Student: The target is a DUF1491 domain-containing protein from Acuticoccus: MPRLRAQVWVDAYIRRCRAAGAYVSISRRGDESAGAVFIECLHADGVDLYGPRMREDGARAFERILERVPGFEVAERIEREAKFDSDLWLVTVEDREGRVFLMDDEVG

The starting binder is a nanobody: QVQLQESGGGLVQAGGSLRLSCAASGSIADFISVDWDRQAPGKQRELVATIFRLGWTIYADSVKGRFTISRDNAKNTVYLQMNSLKPEDTAVYYCNARPPGGSTPNGYYWGQGTQVTVSS

Folding the sequences together gives this model.
């Protein structure tokens, strides 16, 4: 199956988060079609960063690449990633319960 | 673009107190989070405290019970109240903030830092 355009995936993810009561925003807008998507999740004890993971079917999936770190470490990581891929997206999720709102087949 | 300016640093004796301020040039009401970080010479930068828009806070273990982060949206300022200061707290203290989405391409605003020196 063709991979969803980045804008379409991000929009759907934002709706999913908001329907569950989370605050969610686009902290960095990337390429609407092919941009890689990163997700920053704010928790009570730190910040997680999820980055793209390859799936054989081409669907977007994620792996946690930073776990419970200070926000500046996420900012520095995103700066490094953007030097190699200036088209990346960063979506930021705030949830009182610390949820990430990724489906089981979206996380590896 | 919102700018952040730290103030309140200085020289203080061990056991003393300081209050750091991080003043923003615009509204902070919608900022997702504001952090205080610190870096001592020869050491890696470390988180000191975070205050989130939704009200919860994080503190480094080394400062719990001694430091308190707070915010005043009317003054567009975030504070770090530092009590029972130790020489180990000597560092440059930085504030940085995550604004609401679409406010900056890099997703964070950064201050220039304020020096805190605690004498034994």

Where do they meet?

Tutor: The binder's CDR1 and CDR2 cover the target's strands around Y23, L42 and E94. CDR3 reaches target E40, I26 and the helix at G71 and A75, while framework residues rest against target P70 and F72. Numbering is sequential along each chain, without an antibody scheme. All structures and effects on binding here are computed, not measured.

Student: Taking the starting design as the reference, is the mutant with I to N at position 58 a weaker or stronger partner?

Tutor: Neither, by prediction, so the reference stays. In CDR2, I58 lies against target A44 and D45. N58 loses D45 but hydrogen-bonds to the A44 backbone, and binder G102 gains a backbone bond with target S27. These changes may balance out.

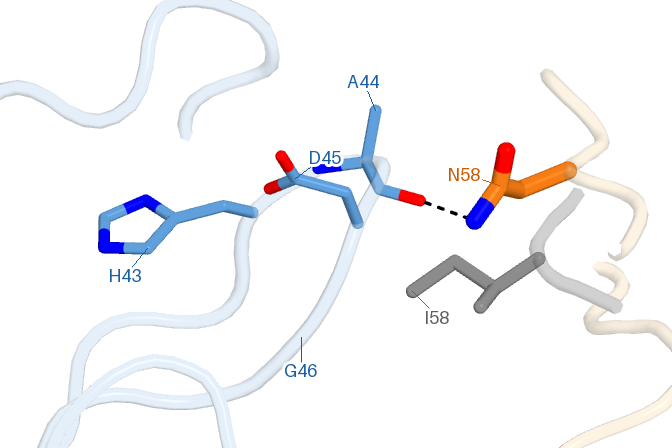
I to N at position 58 beside target H43, A44, D45 and G46, with the old side chain gray, the new one orange and target residues blue. Each close-up shows one of several predicted models, with close polar atoms joined by dashes; the text follows the consensus of the predictions, so the two can differ.

Student: After R to I at position 53, how well does the nanobody bind?

Tutor: Less well, the prediction suggests. This CDR2 arginine leans on target Y23 and forms a salt bridge with E94. The mutant has no reliable placement, plausibly because isoleucine cannot pair with that acid.

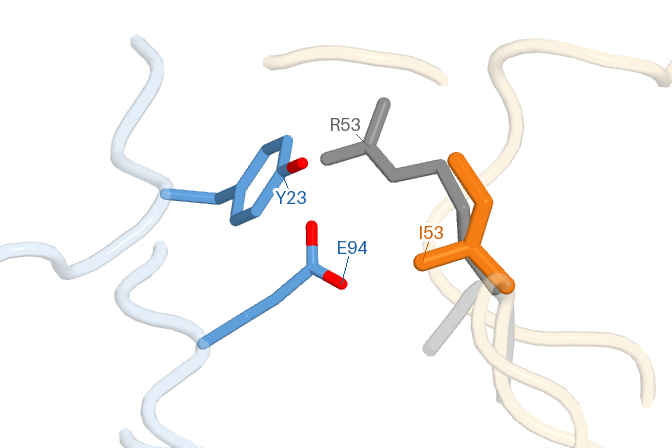
R to I at position 53, overlaid on the reference pose, near target Y23 and E94.

Student: Is binding gained or reduced with R to S at position 98?

Tutor: Reduced, as modelled. R98 in CDR3 makes a salt bridge with target E40. Serine is uncharged and probably too short to reach it, and no dependable complex emerges.

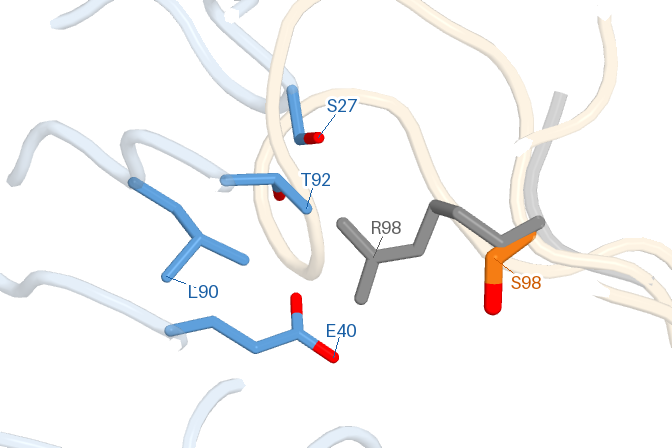
R to S at position 98, overlaid on the reference pose, near target S27, E40, L90 and T92.

Student: Would adopting R to N at position 98 improve the binder?

Tutor: No, a predicted setback, with an uncertain pose. Asparagine can donate hydrogen bonds, but may lack the reach or geometry to engage target E40.

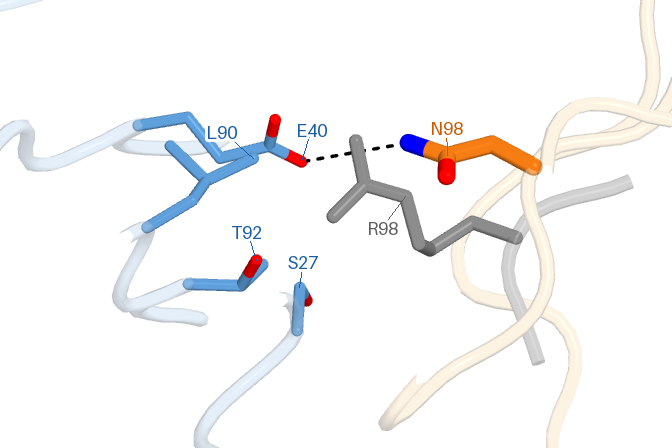
R to N at position 98, near target S27, E40, L90 and T92.

Student: Does I to V at position 58, with Y to D at position 108, give a stronger partner than the reference?

Tutor: No, a weaker one is expected, and its placement is unclear. Valine trims the side chain facing target A44 and D45. Aspartate removes a CDR3 tyrosine that covers target G71 and A75 and hydrogen-bonds to the G71 backbone. Either replacement could be responsible.

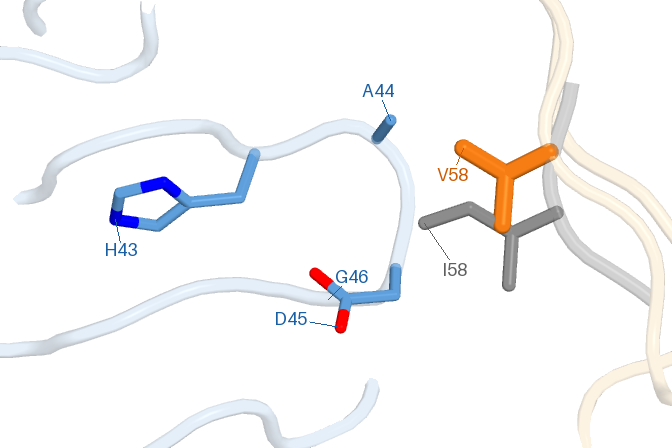
I to V at position 58, near target H43, A44, D45 and G46.

Student: Is the mutant with D to Y at position 35 and P to D at position 105 weaker or stronger?

Tutor: Weaker in the prediction, with no settled pose. D35 in CDR1 only grazes target G71 and F72, and P105 in CDR3 brushes target R28. Such light contacts explain little, though added bulk or a looser loop might matter.

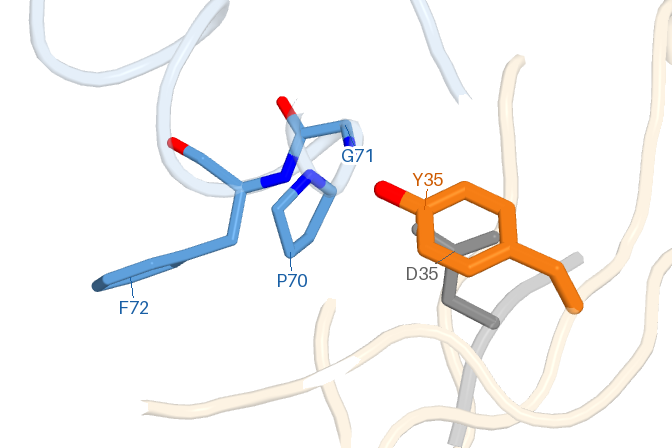
D to Y at position 35, near target P70, G71 and F72.

Student: After I to E at position 32 and Y to M at position 108, how well does it bind?

Tutor: Predicted binding falls, and the complex is poorly defined. I32 in CDR1 nestles against target L42, T92 and E94, where glutamate would bring acid beside acid. Methionine cannot supply tyrosine's hydrogen bond to target G71. The two effects cannot be separated.

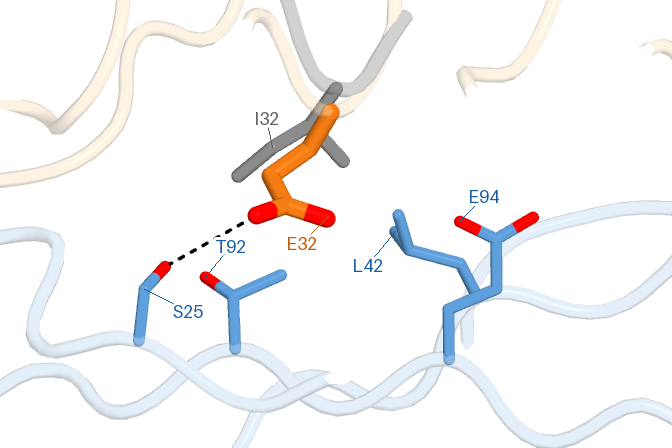
I to E at position 32, near target S25, L42, T92 and E94.

Student: Is binding gained or reduced with L to V at position 54?

Tutor: Neither; computed binding is about unchanged, and the reference keeps leucine. Both side chains rest on target Y23, so a smaller hydrophobic residue seems sufficient at this CDR2 position.

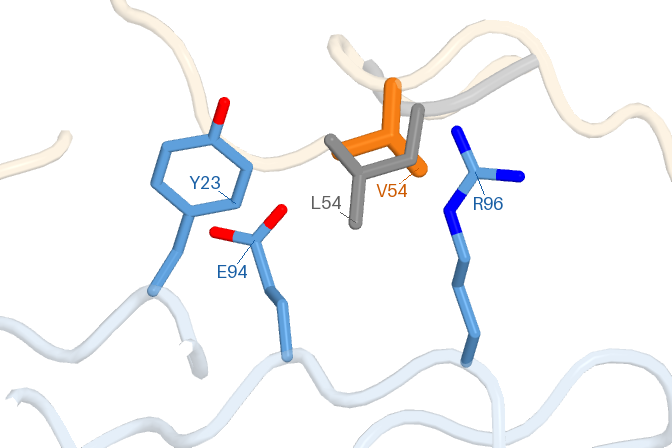
L to V at position 54, near target Y23, E94 and R96.

Student: Would R to V at position 98, with Y to D at position 108, improve on the reference?

Tutor: No, it is a modelled setback without a trustworthy pose. The side chains that bond to target E40 and G71 both go, and either loss could hurt.

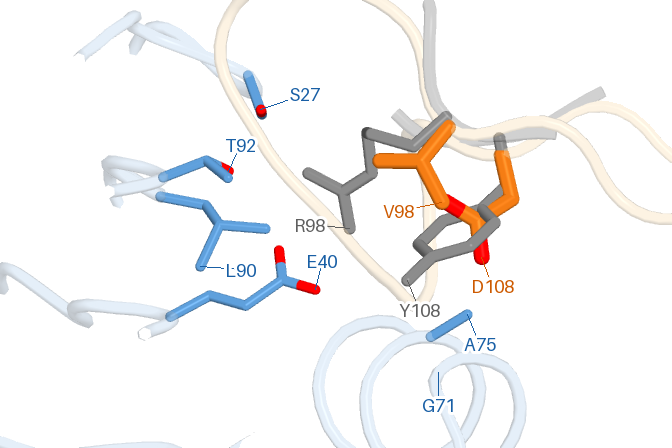
R to V at position 98 and Y to D at position 108, overlaid on the reference pose, near target E40, G71 and A75.

Student: Do G to L at position 101 and N to E at position 106 make a stronger partner?

Tutor: No, the prediction is a weaker one that cannot be placed reliably. Within CDR3, G101 skims target S25, I26 and S27, while N106 has no consistent partner. The contacts leave the cause open.

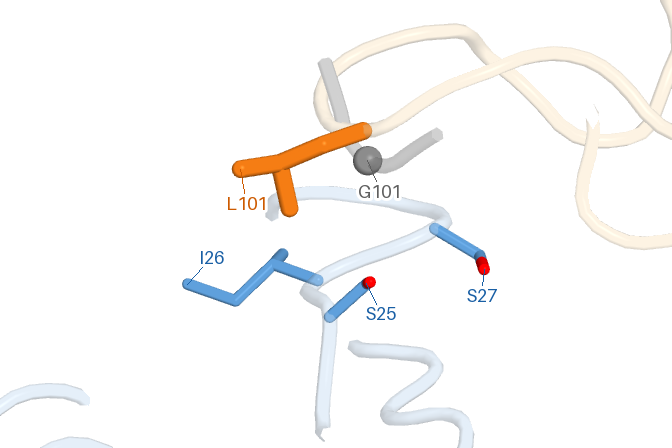
G to L at position 101, near target S25, I26 and S27.

Student: Is the mutant with R to H at position 98 weaker or stronger?

Tutor: Stronger, by prediction, and it becomes the reference. A hydrogen bond to target E40 replaces the salt bridge. Since serine and asparagine fare worse than arginine, polarity alone seems insufficient; histidine's ring may hold a donor at a suitable distance and angle.

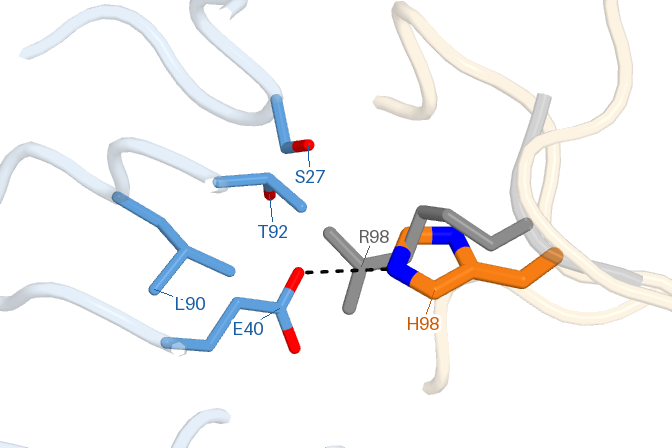
R to H at position 98, near target S27, E40, L90 and T92.

Student: After I to L at position 32 and G to L at position 102, how well does it bind?

Tutor: Far better, as modelled, and both replacements join the reference. L32 keeps target L42 and T92 but no longer presses on E94. In CDR3, G102 only brushes target S27 in the outgoing reference, whereas L102 lies against it and forms a backbone-to-backbone hydrogen bond. That may anchor the loop to the strand, although neither replacement is tested alone.

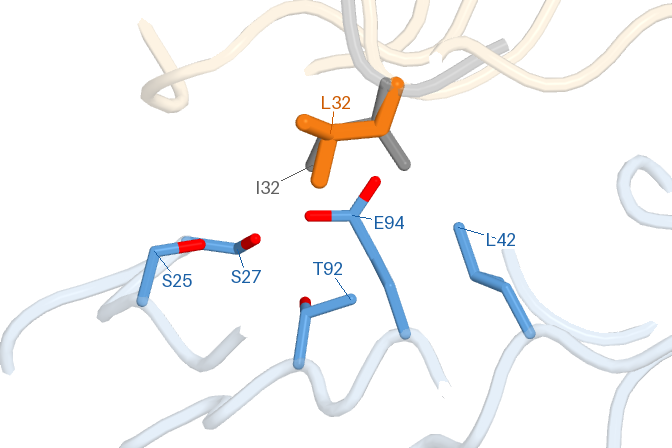
I to L at position 32, near target S25, S27, L42, T92 and E94.

Student: Is binding gained or reduced with R to S at position 53?

Tutor: Greatly reduced in the prediction, with no convincing pose. Serine cannot make the salt bridge to target E94. With both a hydrophobic and a small polar replacement faring badly, that charge pair looks important.

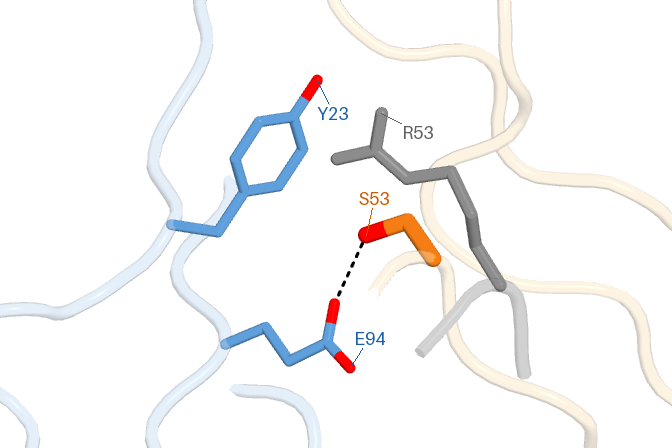
R to S at position 53, near target Y23 and E94.

Student: Would adopting L to S at position 32 improve the binder?

Tutor: No, a large predicted setback. S32 touches and hydrogen-bonds to target E94 but gives up L42 and T92, and binder L54 loses target Y23 and E94. New contacts from binder R53 to Y23 and from H98 to E40 apparently cannot make up for the lost nonpolar packing.

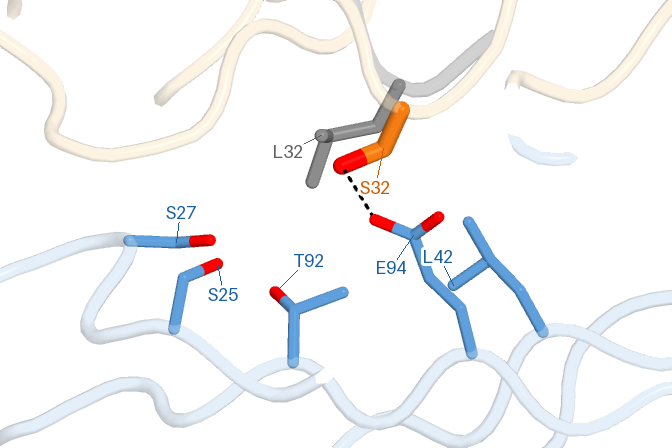
L to S at position 32, near target S25, S27, L42, T92 and E94.

Student: Does L to V at position 32 give a stronger partner than the reference?

Tutor: No, a roughly equivalent one is expected, so leucine stays. V32 meets target S27, L42, T92 and E94 only lightly. Meanwhile binder R53 gains target Y23 and a hydrogen bond to S25, and binder W56 trades target A44 for L42. These neighbours may compensate for a smaller side chain that is still hydrophobic.

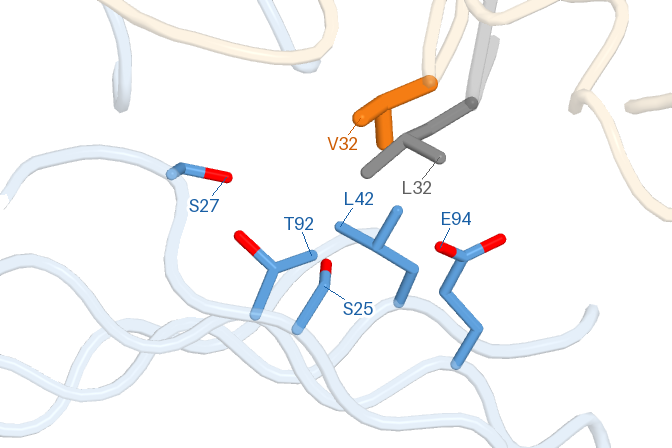
L to V at position 32, near target S25, S27, L42, T92 and E94.

Student: Is the mutant with D to R at position 35 weaker or stronger?

Tutor: Far weaker, as computed, and its placement is unresolved. D35 makes only glancing contact with target G71 and F72, which does not explain so large a drop. Arginine might crowd the start of that helix or upset the local charge balance.

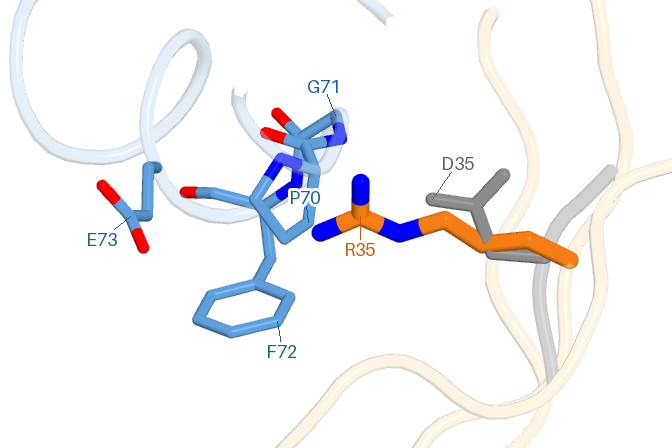
D to R at position 35, overlaid on the reference pose, near target P70, G71, F72 and E73.

Student: After G to T at position 101, how well does it bind?

Tutor: Better than before, the prediction says, making this the reference. T101 skims target I26 as well as the S27 that glycine brushes, and framework W110 gains contact with target A75. With so little direct contact, the benefit may be indirect, perhaps through a stiffer CDR3.

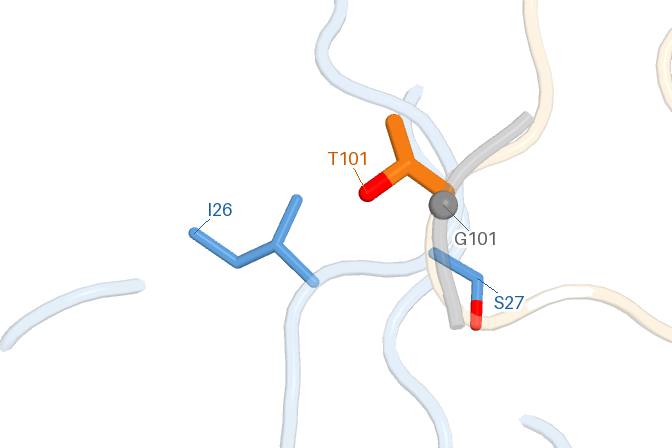
G to T at position 101, near target I26 and S27.

Student: Which design is best overall?

Tutor: The one carrying I to L at position 32, R to H at position 98, G to T at position 101 and G to L at position 102. It is predicted to bind far better than the start, with a confidently modelled interface: QVQLQESGGGLVQAGGSLRLSCAASGSIADFLSVDWDRQAPGKQRELVATIFRLGWTIYADSVKGRFTISRDNAKNTVYLQMNSLKPEDTAVYYCNAHPPTLSTPNGYYWGQGTQVTVSS

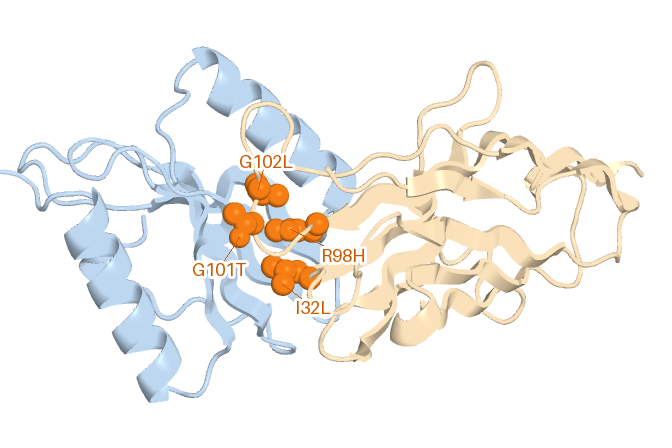
The whole final complex, with the target pale blue, the binder pale orange and side chains that differ from the start as orange spheres.

Student: What does this target want from a binder?

Tutor: The predictions favor R53 paired with target E94, H98 hydrogen-bonded to target E40, and an aliphatic residue such as leucine or valine at position 32, facing target L42 and T92. Along the target strand at S27, they favor T101 and L102, though L102 shares its credit with L32.

Around the target's helix, binder Y108 covers A75, I78 and E79, while binder D37, R45 and W110 surround F72. Elsewhere, binder F52 meets target L42, and W56 bonds to the target's H43 backbone. Support for keeping these comes mainly from their contacts. Binder positions 54 and 58 look more forgiving, accepting valine and asparagine respectively.

The predictions argue against losing R53, serine at 32, serine or asparagine at 98, and arginine at 35. Replacing Y108 also looks risky, though that evidence comes only from paired replacements.